Molecular recognition of a PepSY domain-containing protein by a minibinder

A tyrosine ringed by leucine and valine side chains marked the site on the target, a PepSY domain-containing protein. It stood on a small sheet, beside a loop and a short helix. The binder was a helical protein of 91 residues. All structures and outcomes described here were predicted by computation, and none was measured.

Target sequence: MGAMKTSIKVLSCTFALLLALWPAARADDDWRSLHDDVRAGRLVSLGSVLDWLEQHYVGNVIEVELDRDDGKVYYEIEMVGPQGQVVEFEFDAATGELVGIEGVNINGMKR

Starting binder sequence: EEFLEAIRDVVDRFIKFLKEDEEADAAIRNLVEQARDGEITVAQAVREVEPVLEEAFEKFQEENPEYDDEQQTEPIQFLLIQVFKLIRRRR

Folding the sequences together gives this model.
């Protein structure tokens, strides 16, 4: 919910109510603090993530998406390897950490 | 959760600002062409576009104080993803 469930629109507390009151209620005095609470974090440079991938894996990046799940932001990157394998890498966009790899013959792409 | 909606609004307004910044637009187009031609890698192009976007975003924030959040980098990274997609698209 997060606001409870999405279809449910009320005092999910936290989120729907905060959006309704957010900029109007505290814009002048404390908006930066409220803003930081709701939207914490900076994103790591996409270029750095791509460079890391090119340093550690052989292949071509064919897709990049920015995705949000459970309040975290991720870079989801697909790479095609020299044997035609498609491997998906998931990086935590706030930290730059590789948190998931999915595909077949991933070792065949490692440098 | 309105995180993606908030980013989209900022990004839409920043894109309109960028279309009027001929110097930034030309620099980005030149880097995209270099990457498409194989003169530089996609990662290199993304890295070189990033400071162009950062400088333009700073000017955008000066003219639009409601978006003056110096810690916010999501609009820039989202646009870098769009640059990557431009490099990948066939002409």
């Amino acid at each position: 919910m997060g606001a409870m469930k999405t279809s449910i629109k009320v005092l999910s507390c936290t989120f729907a109510l905060l959006l309704a009151l957010w900029p109007a209620a505290r814009a002048d005095d404390d908006w930066r603090s409220l803003h930081d609470d709701v939207r914490a974090g900076r994103l790591v440079s996409l270029g750095s993530v791509l460079d890391w991938l090119e340093q550690h894996y052989v292949g071509n990046v064919i897709e990049v998406e920015l995705d949000r799940d459970d309040g975290k932001v991720y870079y989801e990157i697909e790479m095609v390897g020299p044997q035609g394998q498609v491997v998906e890498f998931e990086f935590d966009a706030a930290t730059g950490e590789l948190v998931g790899i999915e595909g077949v013959n991933i070792n065949g792409m490692k440098r | 959760e309105e995180f993606l909606e908030a980013i989209r609004d900022v990004v839409d307004r920043f894109i309109k600002f960028l279309k009027e910044d001929e110097e930034a637009d030309a620099a980005i187009r030149n880097l995209v062409e270099q990457a498409r031609d194989g003169e530089i890698t996609v990662a290199q192009a993304v890295r070189e576009v990033e400071p162009v976007l950062e400088e333009a975003f700073e000017k955008f924030q000066e003219e639009n104080p409601e978006y003056d959040d110096e810690q916010q980098t999501e609009p820039i990274q989202f646009l870098l993803i769009q640059v990557f997609k431009l490099i990948r698209r066939r002409r």

At the start, the binder's third helix lay along the target helix bearing L46, G47, L50 and D51. Its fourth helix ran from the target loop at R42 to S45 across the sheet, covering V61 to L66 and the tyrosine, Y75. In each round, mutations were made together in the incumbent, the best binder so far, and the variant was compared with it.

In round 1, the E2V/Q77F variant's predicted affinity decreased. Binder Q77, on the fourth helix, had rested against target L43 and S45 and hydrogen-bonded to the backbone of L46, whereas binder E2 had no stable partner. The variant could not be placed with confidence. Phenylalanine is bulkier and cannot make that bond, which was a plausible cause, though not an isolated one.

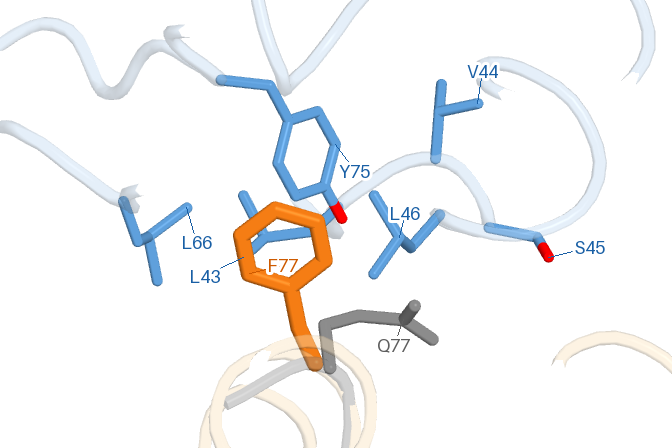
Q77F overlaid on the earlier pose near target L43, S45 and L46, with the old side chain gray, the new one orange and target residues blue. Dashes in these pictures mark polar contacts in a single prediction; only those that persist from model to model count as bonds in the text.

Round 2 set E1M/L80M/K85R against the incumbent, and predicted binding was weaker. On the binder's fourth helix, K85 had formed a salt bridge with target E65 and L80 had grazed target L46. Binder E1 had made no lasting contact. Arginine and methionine preserve charge and hydrophobicity respectively, so the old contacts did not explain the loss, and no reliable pose showed new ones.

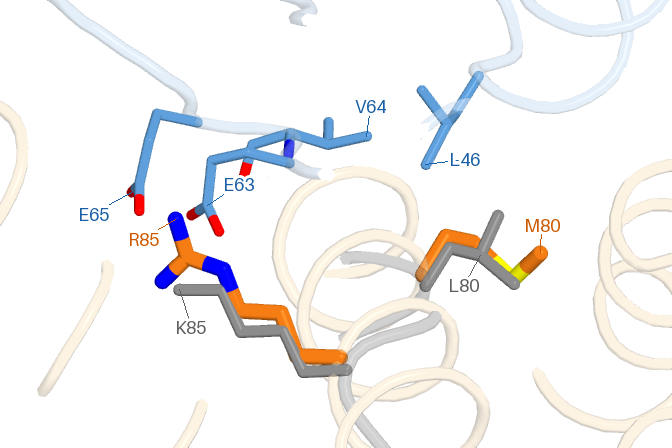
K85R and L80M overlaid on the earlier pose near target L46, E63 and E65.

When Q71I/R88M was applied in round 3, predicted binding stayed about level. The pose moved, and binder loop position 71 lost its contact with target R42. Binder R88 had leaned on target I62, while methionine only brushed V61 and I62. These peripheral contacts seemed to matter little, and the starting design remained the incumbent.

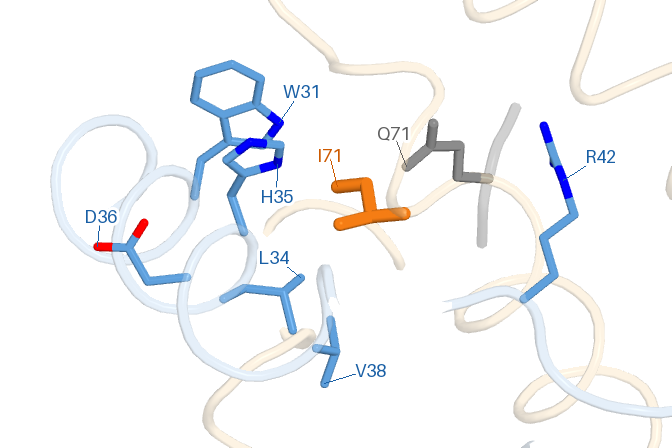
Q71I with target H35, V38 and R42.

Round 4 evaluated R47N/Q77V/R88M, which hurt predicted binding. Binder R47, on the third helix, had lain over target G47 and paired with D51. Asparagine is short and neutral, and valine at 77 has no side-chain group to bond with the target backbone. No dependable pose emerged. Since R88M had been tolerated in round 3, suspicion fell on the other two mutations.

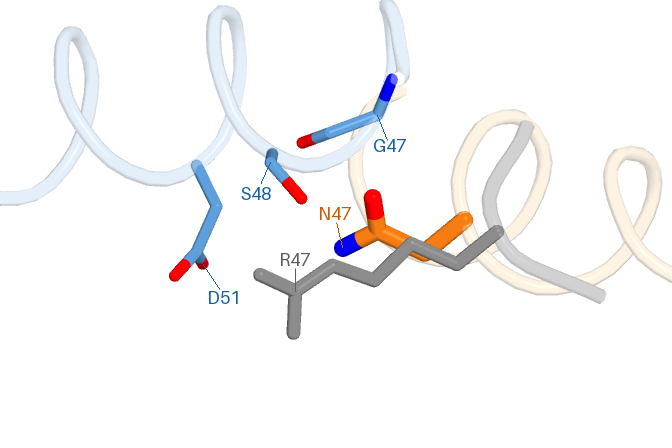
R47N overlaid on the earlier pose near target G47 and D51.

In round 5, predicted affinity for the A43T/R47K/E48R variant rose sharply. Binder A43 had touched only target L50. In a shifted pose, threonine also reached D51 and E54 and hydrogen-bonded to E54. Lysine at 47 kept the contact with target G47 and the salt bridge to D51, while position 48 had no steady partner before or after. A hydroxyl facing a carboxylate was the most visible gain, but the credit belonged to the set. All three mutations were carried forward in the new incumbent.

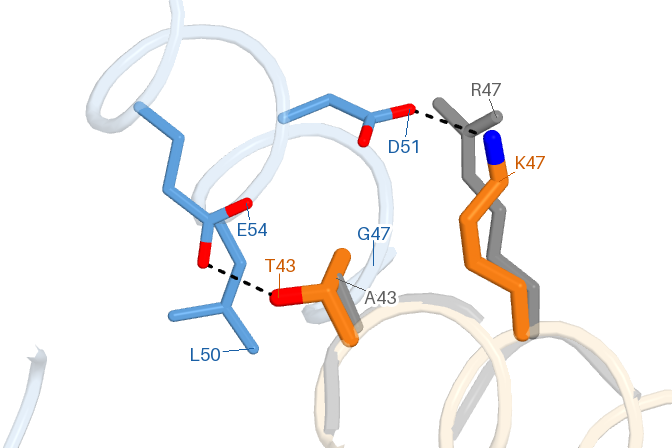
A43T and R47K, with the old binder overlaid on the new pose, near target L50, D51 and E54.

Introducing E50R/Q82E in round 6 brought a steep decline in predicted binding. Binder E50, on the third helix, had accepted a hydrogen bond from target S45, which arginine scarcely reached in the altered pose. On the fourth helix, position 82 lost a faint contact with target L21. Replacing an acceptor with a long, positive donor probably suited the serine poorly.

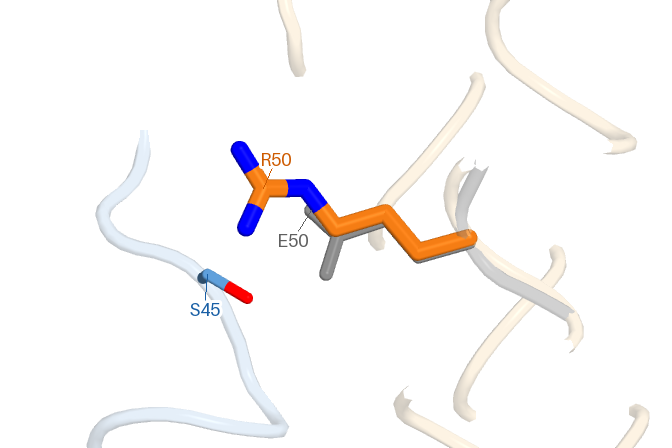
E50R, with the old binder overlaid on the new pose, beside target S45.

In round 7, the K19M/T43A/Q82Y variant's predicted affinity decreased greatly. Binder K19, on the first helix, had lain against target F15 and L19, and Q82 had skimmed L21. Restoring alanine at 43 removed the hydroxyl that bonded to target E54. This fitted a useful role for threonine, but with two other mutations and an uncertain pose it did not prove one.

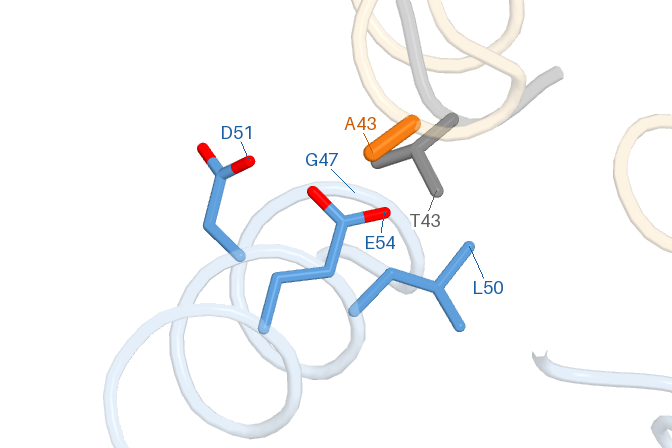
T43A near target L50, D51 and E54.

Round 8 compared D69E/T73L/Q77N with the incumbent, and predicted binding was far weaker. Binder D69 had no regular partner, but T73 had made a backbone-to-backbone hydrogen bond with target G41 and another bond to the backbone of L43. Leucine lacks the hydroxyl, and asparagine shortens the reach of Q77. Both might have loosened the hold on the target loop, though the variant gave no trustworthy pose.

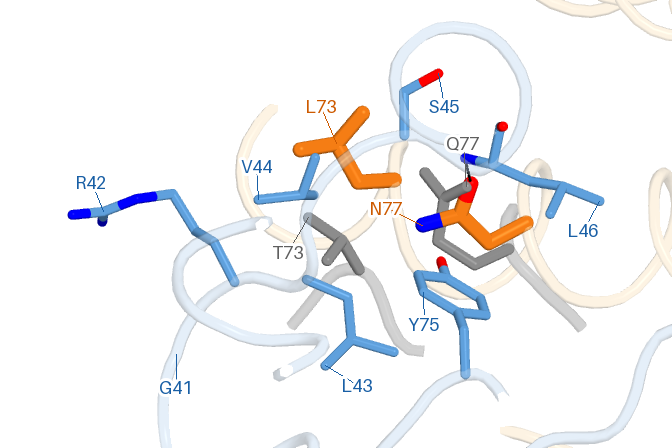
T73L and Q77N near target G41, L43, S45 and L46.

With F3I/D12E/K47E applied in round 9, predicted binding dropped a long way. On the binder's first helix, F3 had rested on target R32 and D12 had hydrogen-bonded to W22. Glutamate at 47 put a negative charge where lysine had paired with target D51. Repulsion was a reasonable inference, but the variant's position was too uncertain to show it.

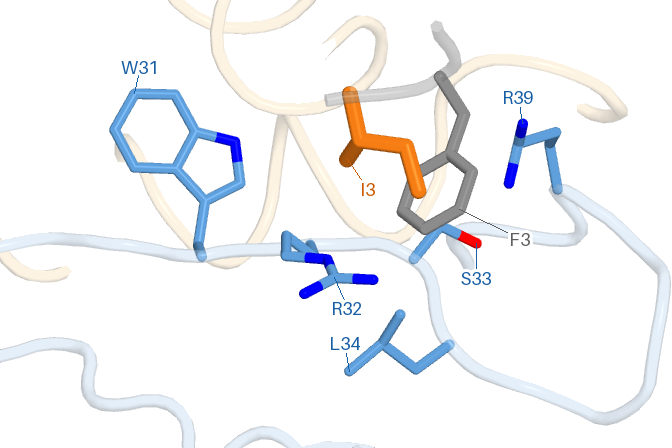
F3I overlaid on the earlier pose near target W31, R32 and R39.

Round 10 evaluated L4V/Q77N, which badly hurt predicted binding. Binder position 4 lost its contact with target R32. Asparagine at 77 still bonded to the backbone of target L46 and added a bond to Y75, but no longer lay against L43 and S45. Hydrogen bonding alone therefore seemed insufficient, and glutamine's extra length might have mattered, although L4V could also have contributed.

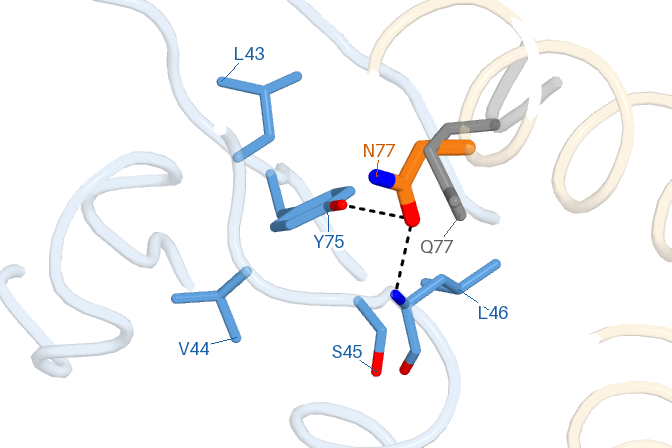
Q77N with target L43, S45, L46 and Y75.

In round 11, predicted affinity for the K47D/L79I variant fell steeply. Neither residue at binder position 79 held any steady contact with the target. At 47, the salt bridge gave way to an aspartate close to target D51, and the pose shifted. Two neighboring carboxylates repel, so this was the clearest suggestion that position 47 needed a positive charge.

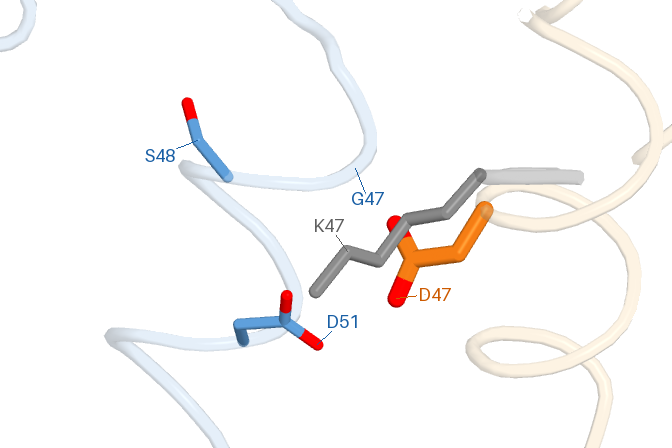
K47D with target G47, S48 and D51.

Introducing K19V/Q77V in round 12 produced a large decline in predicted binding. In the changed pose, binder V19 kept target F15 but lost L19. Valine at 77 met target L43, L66 and Y75, and binder Q82 gained a contact with target L18, but the bond to the L46 backbone was gone. The added nonpolar contact apparently did not make up for these losses.

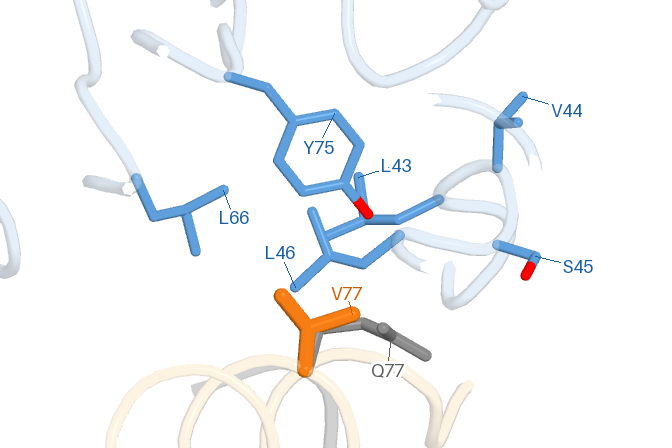
Q77V with target L43, L46, L66 and Y75.

In round 13, the L79Y/K85E variant's predicted affinity decreased. In the incumbent, binder K85 formed salt bridges with both E63 and E65 on the target strand. Glutamate engaged neither, and tyrosine at 79 found no partner. The pose moved and binder F3 picked up target R68, but the charge reversal beside an acidic strand was the likelier influence.

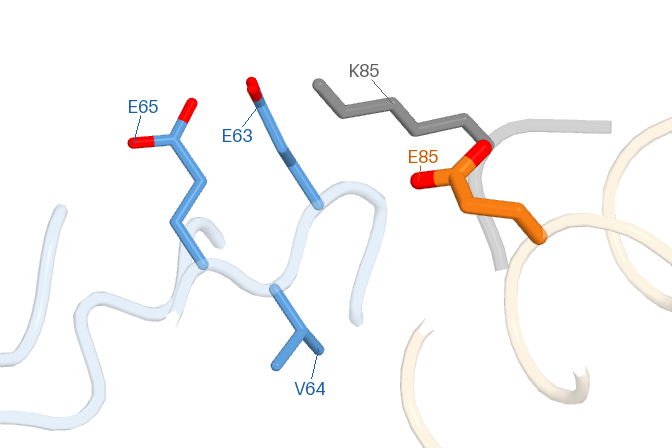
K85E with target E63, V64 and E65.

Round 14 matched Q77H/V83G/K85L against the incumbent, and predicted binding was much weaker. Histidine replaced the flexible glutamine that reached the target L46 backbone, and leucine removed the charge facing target E63 and E65. Binder V83 had no stable contact, but glycine tends to destabilize a helix. Without a credible pose, these effects could not be separated.

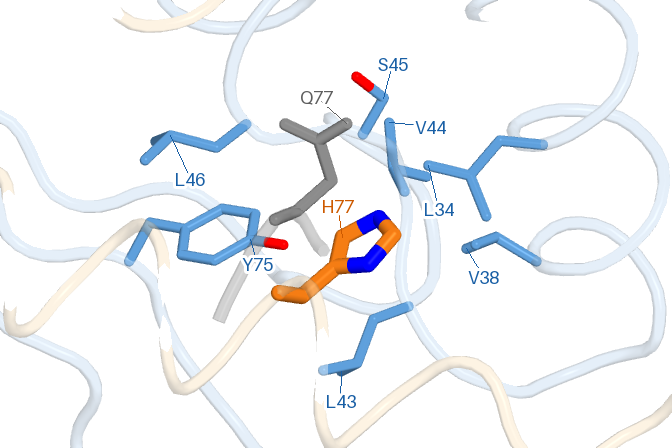
Q77H near target L43, S45, L46 and Y75.

When T43K/Q71H was applied in round 15, predicted binding stayed roughly flat. Lysine at binder position 43 kept the contacts with target L50, D51 and E54 and formed salt bridges with both acids. Histidine at 71 traded a backbone bond with target R42 for contact with A40 and G41, and binder L4 met target W22 as the pose adjusted. Position 43 thus seemed to accept either a hydroxyl or an amine. The incumbent was kept.

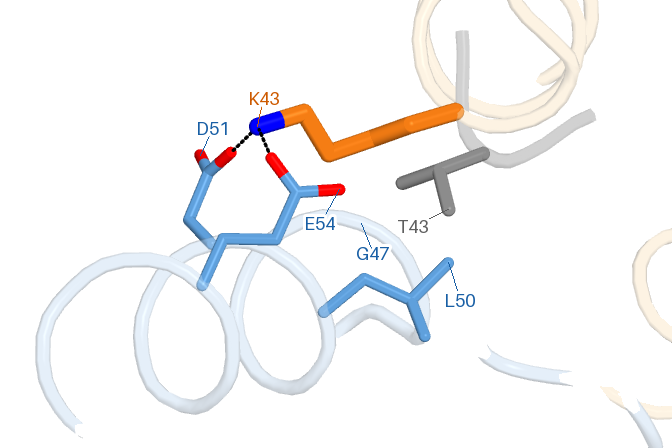
T43K with target L50, D51 and E54.

Round 16 evaluated D12K/Q82F, which hurt predicted binding. Phenylalanine at binder position 82 settled against target L18 and W22, where glutamine had only grazed L21, and the shifted pose brought binder I15 onto target F15. Lysine at 12, however, lost the hydrogen bond to target W22. That loss might have outweighed the new packing, since an indole NH needs an acceptor and lysine offers none in its side chain.

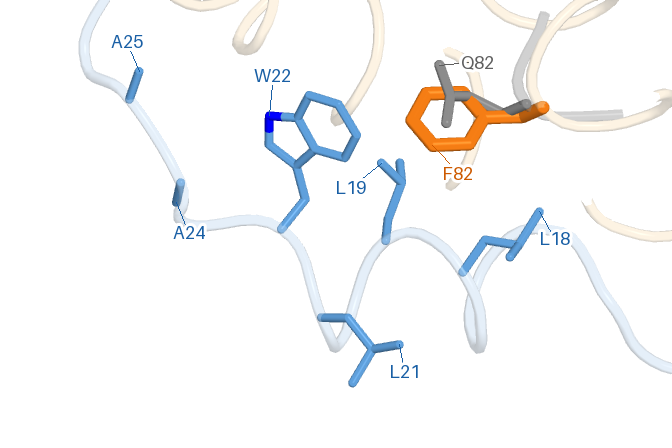
Q82F with target L18, L21 and W22.

In round 17, predicted affinity for the F3L/R8M/T43I variant went down markedly. The pose changed and binder position 3 lost target R32. Methionine at 8 removed a like-charge approach to target R26 but made little contact. Isoleucine at 43 still touched target L50 and E54, without the hydrogen bond or the contact with D51. This again suggested a preference for a polar group there, though F3L shared the suspicion.

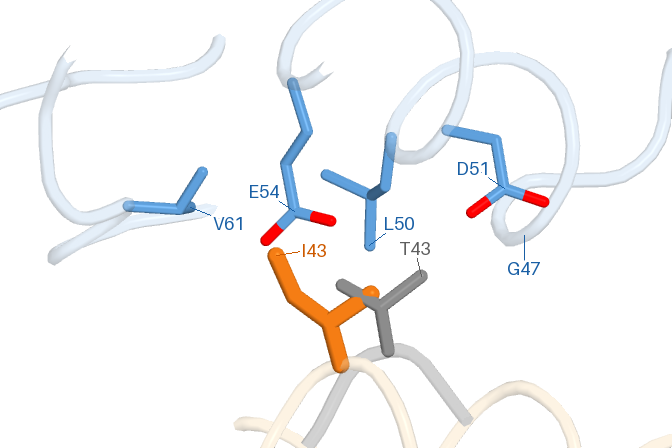
T43I with target L50, D51 and E54.

Introducing E2P/V46I in round 18 gave an improvement in predicted binding. Binder position 2 remained without a steady partner, and isoleucine at 46, on the third helix, sat against target L46 as valine had. The pose shifted, bringing binder L4 onto target W22, R8 onto A25 and R29 onto V10. The larger side chain might have filled the space better, but the contacts did not show which mutation was responsible. Both were kept.

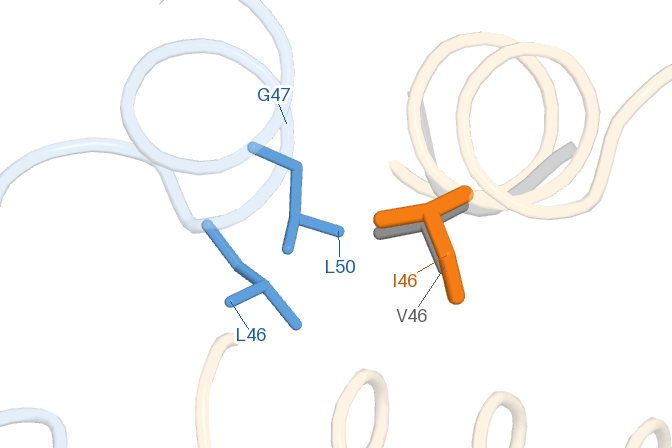
V46I with target L46, G47 and L50.

That variant, E2P/A43T/V46I/R47K/E48R relative to the start, was the best overall. Its predicted binding was far better than that of the starting design, and its interface was modelled with confidence.

Final binder sequence: EPFLEAIRDVVDRFIKFLKEDEEADAAIRNLVEQARDGEITVTQAIKRVEPVLEEAFEKFQEENPEYDDEQQTEPIQFLLIQVFKLIRRRR

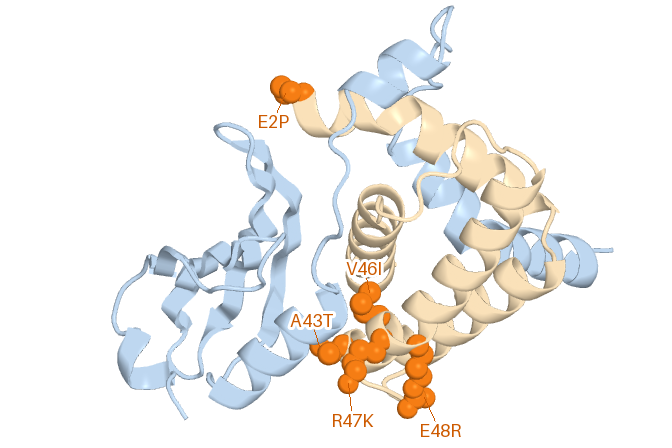
The final complex, with the target pale blue, the binder pale orange and the side chains that differ from the start shown as orange spheres.

The predictions favored a nonpolar center bordered by well-matched polar groups, although every position was changed in company or not at all. In the center, binder I46 lay on target L46, while the unvaried I81 and F84 covered the strand from V61 to L66, with I81 also on Y75. The binder's first helix, with F78 and Q82, added packing on the target's hydrophobic stretch from F15 to W22. Along the target loop, the predictions favored glutamine at 77 for the L46 backbone, threonine at 73 for the L43 backbone and glutamate at 50 for S45. Facing the target's acids, they favored threonine or lysine at 43 for E54, a long positive side chain at 47 for D51, and lysine at 85 for E63 and E65. Binder positions 71 and 88 appeared tolerant. The changes to avoid, on these predictions, were acids at 47 or 85, a nonpolar residue at 43, arginine at 50, and shorter, nonpolar or ring-bearing replacements for Q77.